# Changing a nanobody against a LAGLIDADG homing endonuclease

The target was a LAGLIDADG family homing endonuclease from Nocardiaceae.

Target sequence: MELDLMYVAGFFDGEGSVGIYKGGQLGRTLRVQITQADSVRTREILKYCQTLWRGSISSLNKQKRRKALIWQTGGSGALEFLDDVCSRVVLKTEQVDLAIAWQKSRPVRVRDVGGRWQSWDADQQQLDEDVAALLSVMKTKDVLADSVLRETLTSLHFRIRALSSLV

Starting nanobody (VHH), numbered sequentially along the chain: QVQLVETGGGLVQPGGSLKLSCAASGSSISNMFMGWYRQAPGKQRELVATMITETLIASEDSVKGRFTISRDNAKNTVYLQMNSLKPEDTAVYYCNAFDIYGDGEEYWGQGTQVTVSS

The predicted pose of the binder on its target:
Amino acid sequence: MELDLMYVAGFFDGEGSVGIYKGGQLGRTLRVQITQADSVRTREILKYCQTLWRGSISSLNKQKRRKALIWQTGGSGALEFLDDVCSRVVLKTEQVDLAIAWQKSRPVRVRDVGGRWQSWDADQQQLDEDVAALLSVMKTKDVLADSVLRETLTSLHFRIRALSSLV
Amino acid sequence: QVQLVETGGGLVQPGGSLKLSCAASGSSISNMFMGWYRQAPGKQRELVATMITETLIASEDSVKGRFTISRDNAKNTVYLQMNSLKPEDTAVYYCNAFDIYGDGEEYWGQGTQVTVSS
Repeated sequence: MELDLMYVAGFFDGEGSVGIYKGGQLGRTLRVQITQADSVRTREILKYCQTLWRGSISSLNKQKRRKALIWQTGGSGALEFLDDVCSRVVLKTEQVDLAIAWQKSRPVRVRDVGGRWQSWDADQQQLDEDVAALLSVMKTKDVLADSVLRETLTSLHFRIRALSSLV
Repeated sequence: QVQLVETGGGLVQPGGSLKLSCAASGSSISNMFMGWYRQAPGKQRELVATMITETLIASEDSVKGRFTISRDNAKNTVYLQMNSLKPEDTAVYYCNAFDIYGDGEEYWGQGTQVTVSS
């Protein structure tokens, strides 16, 4: 359904979010979500997203506010979604680009002698926390309007490339 | 609710130093985006230095190497060490806190005056 990607990107620009969240023993994982007031059209759009990029649809707060639906996907589904829409988003371009860069640069996971995933080193763990923090800031602050905030974004892209080149 | 109180401003000669403090109450700043803004007369408020995390720190080009932002989570306080002060650093300095894990709430201090003149 290539014809719907432009609409999906616009919808994500308006109602979507991207972040990296702690999830179990593997550290932070990429997550994408779209939240919208419940309606027949909302259900159709979110079901379409779920069909293409997997994930789950859930309900929010039914009592004192309008009902809303959330579609969310993580890991490979989130990366596939962002890769599919990245050339079409406008408002969230910097967030999407940072999230994609971060996810694609993750070191190959290696199991230890006991069959458990090897822990990330301290530099990678700190990079993960800093990317998560800036993604959260960008939900409410315009990183392009402020040269100091632009520097933090540029710095993270540099650190991502620097750590991936050491592999 | 978070309250921010700046102290440490004053009159200083060019080349001098000041250390600004921003004491927070009402909530911990340990997970907050902390920043120092300044507003010179007739100008818009501008971000001078920020600490998004302990390792994600940035500052305006004009203050790089002269100003250092830091925090003490035990005292719930953020600092701005200002060295090699210049007349163009004259402004009201404001502490800003932004809760990056809550509802995006933003808090401002009342400001402290820094005047650099001979």

All structures and binding effects described here were predicted by computation, and none was measured in the laboratory.

## Step 1: Thr53Ala

Thr53, in the binder's CDR2, lay against the target's helical Asp130 and hydrogen-bonded to it. In the prediction, Thr53Ala appeared to impair binding severely, so the starting sequence remained the working design.

The variant could not be placed reliably on the target. Alanine lacks both the hydroxyl and the branched shape of threonine, and the likeliest cost was the hydrogen bond to Asp130.

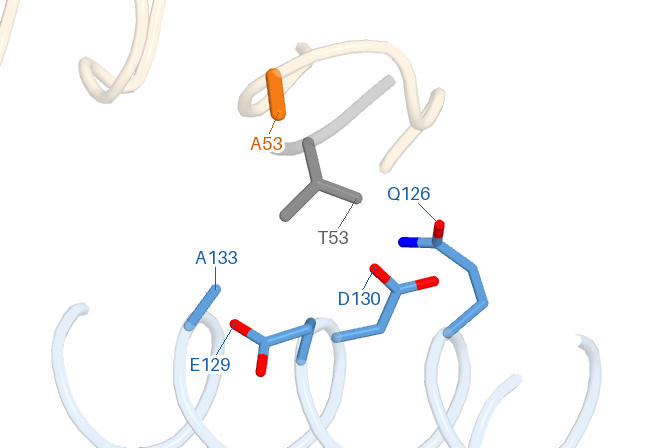
Thr53Ala laid onto the earlier design's pose, with the old side chain gray, the new one orange, and target residues Gln126, Glu129, Asp130 and Ala133 blue. Only one of the repeated predictions is pictured each time, with dashes for its possible hydrogen bonds; the text counts only contacts that most of the models share.

## Step 2: Leu56Pro

Leu56, also in CDR2, rested against the target's Asp130, Thr152 and Leu156, bridging two helical stretches. Introducing Leu56Pro sharply lowered the predicted affinity, and the change was dropped.

No dependable binding mode emerged. Proline has less reach than leucine, and it also restricts the backbone and removes an amide hydrogen. Either lost packing or a distorted CDR2 could have been responsible.

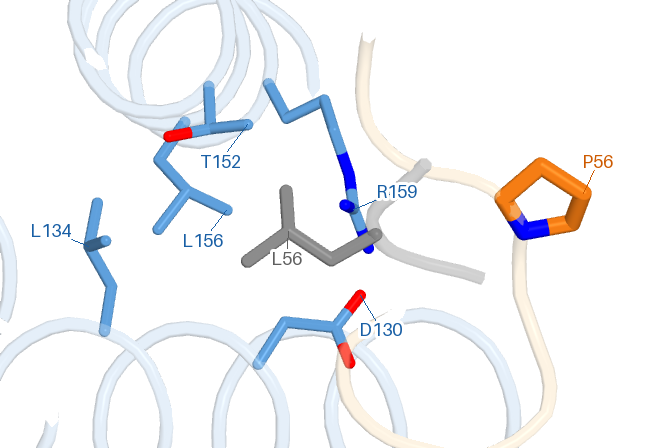
Leu56Pro laid onto the earlier design's pose, with target residues Asp130, Leu134, Thr152, Leu156 and Arg159.

## Step 3: Ser59Arg

Ser59 of CDR2 only grazed the target's Val148 and Glu151. For Ser59Arg, the computed effect on binding was a large decrease, and serine stayed.

The model gave no trustworthy arrangement of the two proteins. Arginine might have seemed a natural partner for Glu151, but its bulk may have been hard to accommodate. The faint contacts of the serine did not explain so large an effect.

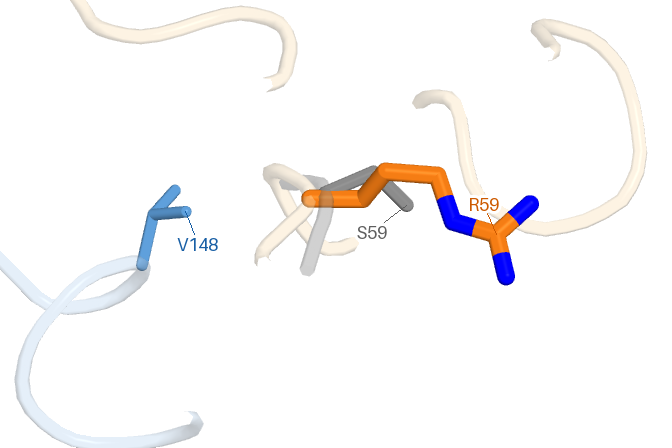
Ser59Arg laid onto the earlier design's pose, with the target's Val148.

## Step 4: Thr53Asn

This change put a different polar side chain in place of the binder threonine that hydrogen-bonded to the target's Asp130. Thr53Asn appeared to weaken modelled binding greatly and was not kept.

The position of the nanobody became uncertain. Asparagine can donate hydrogen bonds, but from a planar amide farther from the backbone than threonine's hydroxyl. This suggested that the site needed a particular geometry as well as polarity.

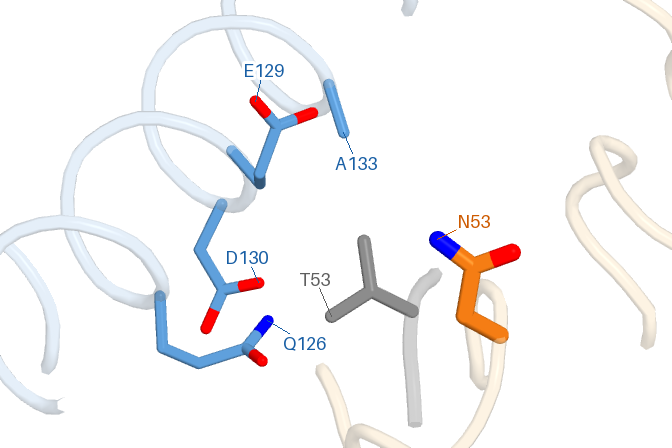
Thr53Asn laid onto the earlier design's pose, with target residues Gln126, Glu129, Asp130 and Ala133.

## Step 5: Ser59Glu

Here an acid replaced the binder's Ser59, which sat at the fringe of the target's Val148 and Glu151. Introducing Ser59Glu lowered the expected affinity steeply, leaving the working design unchanged.

There was no convincing complex to inspect. Repulsion from Glu151 was conceivable, but it could not account for the similar result with arginine. A need for a small residue, perhaps to maintain the local conformation, fitted both variants better.

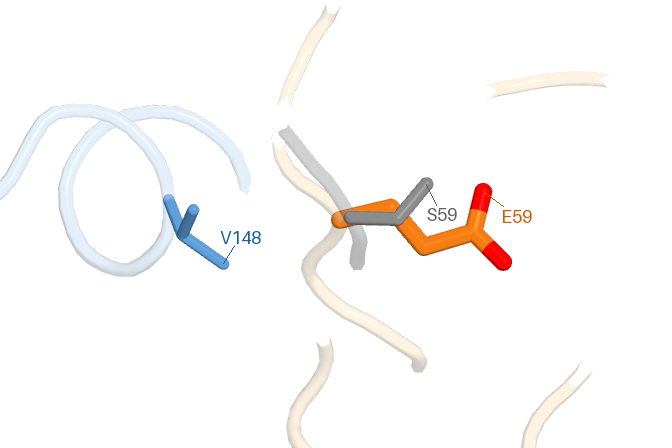
Ser59Glu laid onto the earlier design's pose, with the target's Val148.

## Step 6: Gly104Tyr

Gly104, in the binder's CDR3, made no consistent contact with the target. The predicted result of Gly104Tyr was an increase in binding, and this variant became the working design.

The tyrosine lay against the target's Ser136. Elsewhere, the binder's Tyr37 and Asn96 gained hydrogen bonds to the target's Lys141, and its Phe98 gained contact with the target's Val137. The ring probably helped by covering helical surface that glycine could not reach, and it may also have settled the neighbouring binder residues against the target.

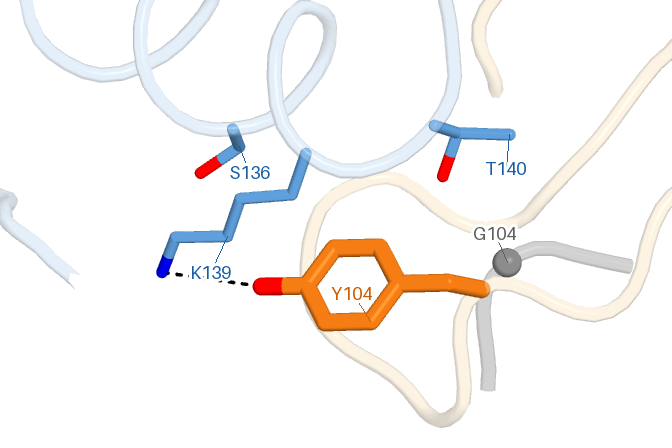
Close-up of Gly104Tyr, with target residues Ser136, Lys139 and Thr140.

## Step 7: Thr53Ile

In the design carrying Tyr104, the binder's Thr53 still hydrogen-bonded to the target's Asp130. Thr53Ile appeared to impair predicted binding heavily and was set aside.

The variant found no well-defined seat on the target. Isoleucine keeps threonine's branching at the beta carbon, but it is larger and wholly nonpolar, so it presumably left the aspartate facing hydrocarbon instead of a hydrogen-bond donor.

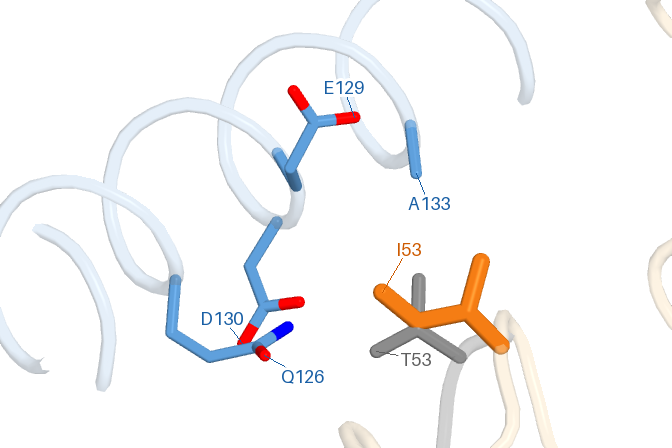
Thr53Ile laid onto the earlier design's pose, with target residues Gln126, Glu129, Asp130 and Ala133.

## Step 8: Ile52Leu

Ile52 of CDR2 sat on a largely nonpolar patch formed by the target's Ala133, Val137 and Thr152. Introducing Ile52Leu greatly reduced the computed affinity, so isoleucine was retained.

The resulting complex was too uncertain for its contacts to be read. Leucine matches isoleucine in size and is similarly hydrophobic, but it branches one carbon farther out. Shape therefore seemed to matter, either for fitting the target or for supporting CDR2.

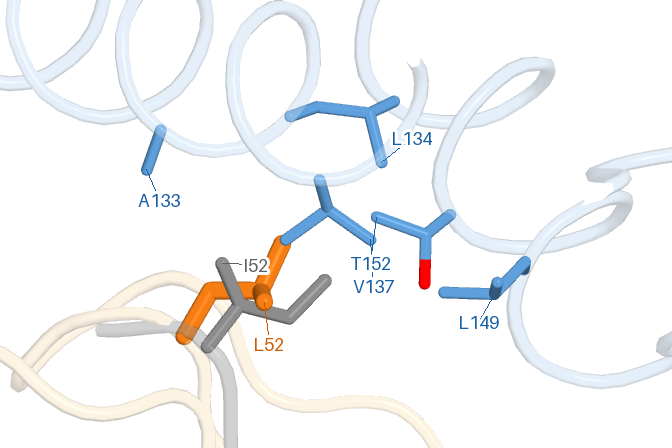
Close-up of Ile52Leu, with target residues Ala133, Leu134, Val137, Leu149 and Thr152.

## Step 9: Ile100Arg

Ile100 of CDR3 leaned on the target's Ala133, and its backbone hydrogen-bonded to the target's Ser136. For Ile100Arg, the modelled effect was a large fall in binding, and the change was discarded.

Arginine only brushed those same residues. The binder's Phe33 traded the target's Lys141 for Ala133 and Ser136, while its Tyr104 gained the target's Thr140. The hydrogen bond from binder Asn96 to Lys141 disappeared, as did the contact between binder Phe98 and target Val137. A long, charged side chain probably suited this surface poorly, and the rearrangement around it did not seem to compensate.

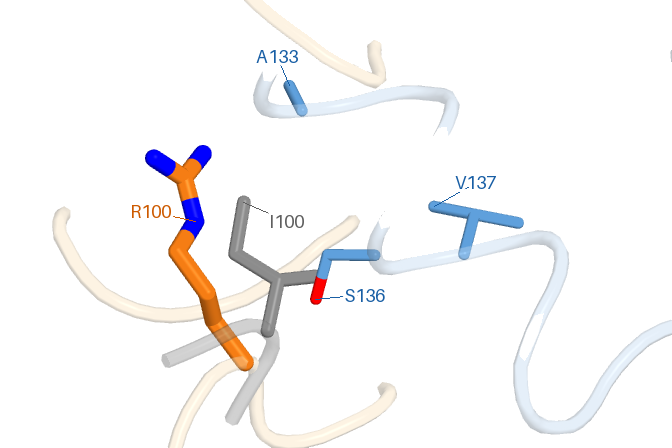
Close-up of Ile100Arg, with target residues Ala133, Ser136 and Val137.

## Step 10: Thr53Met

This change exchanged the binder's Thr53, a hydrogen-bond partner of the target's Asp130, for a long and flexible side chain. Thr53Met appeared to damage binding badly in the prediction, and threonine stayed.

The placement of the binder was unreliable. Methionine can adapt to many cavities, but it has no hydroxyl to offer a carboxylate, and flexibility was apparently no substitute.

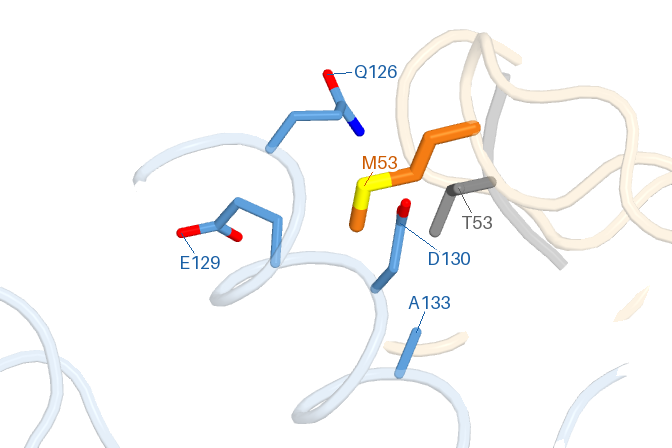
Close-up of Thr53Met, with target residues Gln126, Glu129, Asp130 and Ala133.

## Step 11: Ala58His

Ala58 of CDR2 lay against the target's helical Glu151. Introducing Ala58His lowered the predicted affinity by a wide margin, and the working design kept alanine.

No credible docking was obtained. Where a side chain as short as alanine already touches the target, there is often little spare room, so the imidazole ring may have held the surfaces apart.

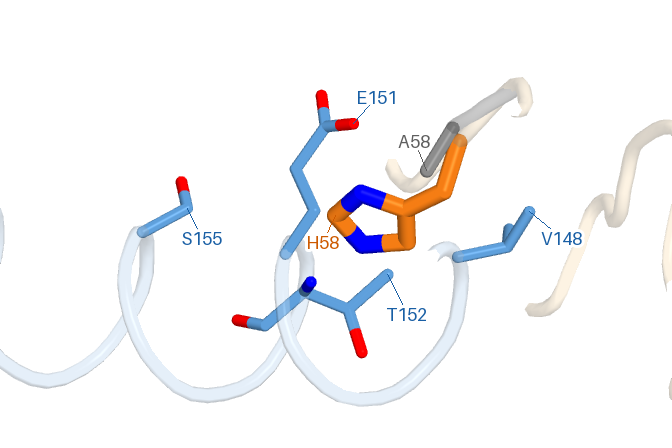
Ala58His laid onto the earlier design's pose, with target residues Val148, Glu151, Thr152 and Ser155.

## Step 12: Thr53Val

Valine nearly reproduces the shape of the binder's Thr53, with a methyl in place of the hydroxyl that bonded to the target's Asp130. The computed outcome of Thr53Val was a large decrease in binding, and it was not carried forward.

The model could not settle on a complex. Because size and branching hardly changed, this comparison pointed quite directly to the hydroxyl as the important feature.

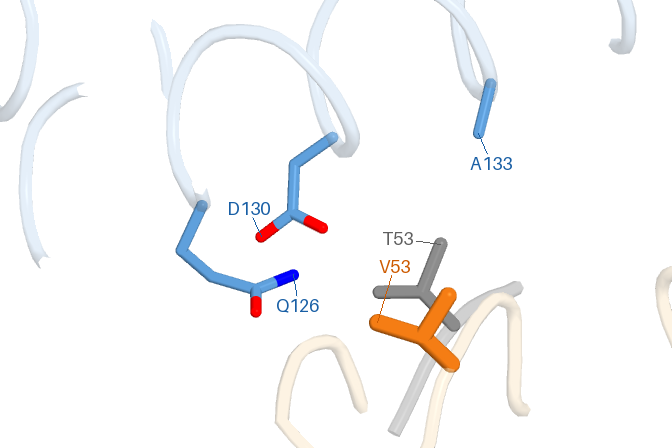
Thr53Val laid onto the earlier design's pose, with target residues Gln126, Asp130 and Ala133.

## Step 13: Phe98Leu

Phe98 of CDR3 spread across the target's Val137, Thr140 and Lys141, where a helix gives way to a loop. Phe98Leu appeared to improve predicted binding, and it joined Gly104Tyr in the working design.

Leucine retained only the contact with Thr140. Meanwhile Val137 gained the binder's Ile100 as a partner and lost its Ile52. A smaller hydrophobic residue may have let CDR3 sit more comfortably, although the contacts alone did not clearly explain the gain.

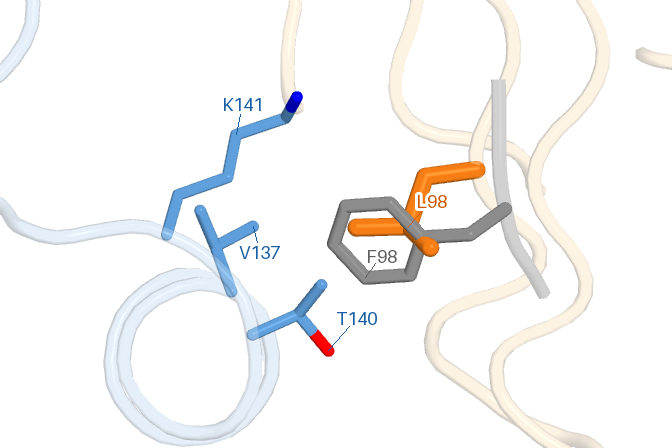
Close-up of Phe98Leu, with target residues Val137, Thr140 and Lys141.

## Step 14: Phe33Pro

Phe33, in the binder's CDR1, touched the target's Val137 and Lys141. Introducing Phe33Pro raised the modelled affinity, and the change was added to the working design.

Proline stayed against Val137 but no longer reached Lys141. The binder's Ile52 exchanged the target's Thr152 for Val137, its Thr55 gained a backbone hydrogen bond to the target's Arg159, and its Tyr104 reached the target's Thr140. In return, binder Leu98 lost Thr140 and binder Asn96 lost its hydrogen bond to Lys141. The compact ring may have stiffened CDR1 or allowed the other loops to reseat, but no single contact could be credited.

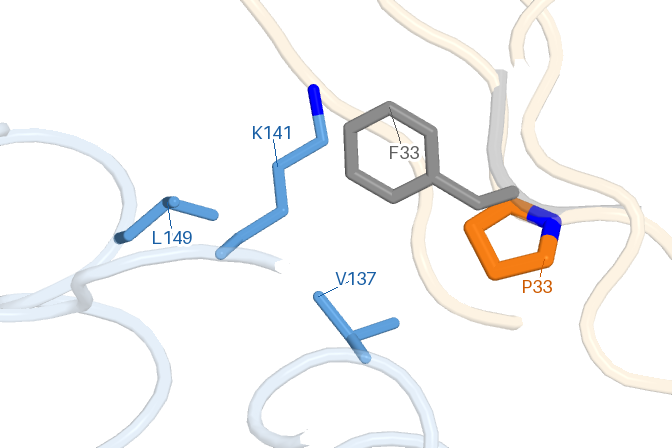
Close-up of Phe33Pro, with target residues Val137, Lys141 and Leu149.

## Step 15: Thr53Ile

Isoleucine was now tried in a binder that also carried Pro33 and Leu98, where Thr53 both touched and hydrogen-bonded to the target's Asp130. For Thr53Ile, the prediction was a large loss of binding, so threonine remained.

This time the contacts could be read. Isoleucine nestled against the target's Glu129, Asp130 and Ala133, without the hydrogen bond. The binder's Asn96 regained its bond to target Lys141, and its Leu98 and Glu106 met target Thr140. In CDR2, however, Thr50, Thr55 and Leu56 lost their respective contacts with the target's Val148, Arg159 and Leu156. Extra packing apparently could not replace a hydroxyl that may have helped position the whole loop.

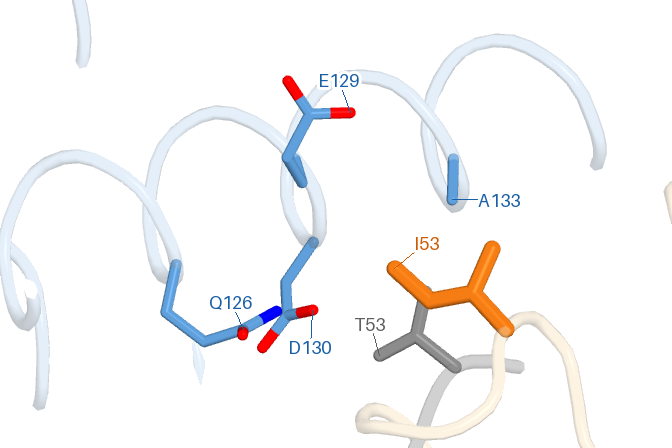
Close-up of Thr53Ile, with target residues Gln126, Glu129, Asp130 and Ala133.

## Step 16: Leu56Arg

The binder's Leu56 still bridged the target's Asp130, Thr152 and Leu156. Leu56Arg appeared to impair computed binding severely and was not adopted.

The variant had no reliable orientation on the target. Arginine could in principle pair with Asp130, but it would also bring charge close to the target's Leu156 and Arg159. Together with the proline result, this suggested that leucine's hydrophobic shape was what suited the site.

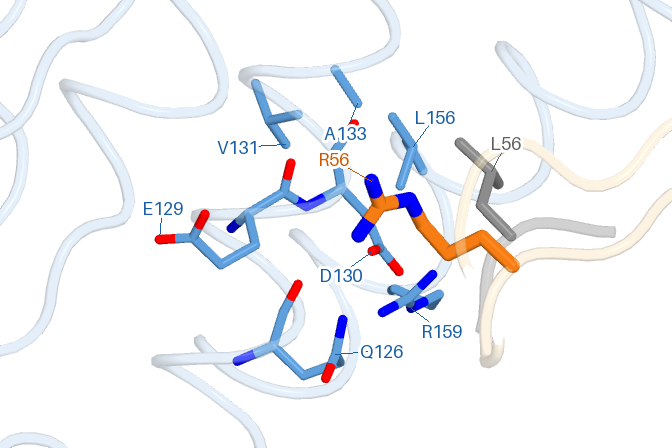
Leu56Arg laid onto the earlier design's pose, with target residues including Glu129, Asp130, Leu156 and Arg159.

## The final design

The best design was the one from step 14, carrying Phe33Pro + Phe98Leu + Gly104Tyr. It was predicted to bind far better than the starting nanobody, and its interface was modelled with confidence.

Final sequence: QVQLVETGGGLVQPGGSLKLSCAASGSSISNMPMGWYRQAPGKQRELVATMITETLIASEDSVKGRFTISRDNAKNTVYLQMNSLKPEDTAVYYCNALDIYGDYEEYWGQGTQVTVSS

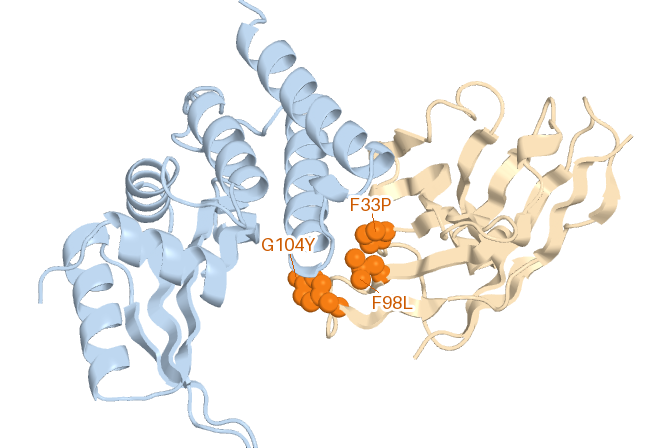
The whole final complex, with the target pale blue, the binder pale orange, and the side chains that differ from the start as orange spheres.

## What this target wants from a binder

The predictions favored keeping CDR2 intact, with threonine at position 53 to hydrogen-bond to the target's Asp130. Beside it they favored the hydrophobic shapes of Ile52, on the target's Ala133 and Val137, and Leu56, across its Asp130, Thr152 and Leu156. Small residues were preferred at binder positions 58 and 59.

The predicted gains came from CDR1 and CDR3, facing the target's stretch from Ser136 to Lys141. Proline at 33 and leucine at 98 were preferred to phenylalanine; in the final model both touched the target's Val137, and Leu98 also met Lys141. Hydrophobic Ile100 covered the target's Ala133, Ser136 and Val137, while the aromatic Tyr104 extended over its Ser136, Lys139 and Thr140.

Other contacts were never tested by substitution, so their importance remained uncertain. Binder Thr55 hydrogen-bonded to the target's Gln126, Asp130 and Arg159, and framework Leu47 lay on its Asp146, Val148 and Leu149. The target's Lys141 took a hydrogen bond from binder Tyr37 and a salt bridge from binder Glu106. Its Glu151 paired with binder Lys64, despite the like charge of binder Asp61 nearby.

Within the binder, the predictions argued against replacing Thr53, shifting the branch at 52, putting proline at 56 or arginine at 56 or 100, and adding bulk at 58 or 59. They favored a closely fitted CDR2, compact nonpolar residues at 33 and 98, and a tyrosine at 104 reaching along the target helix.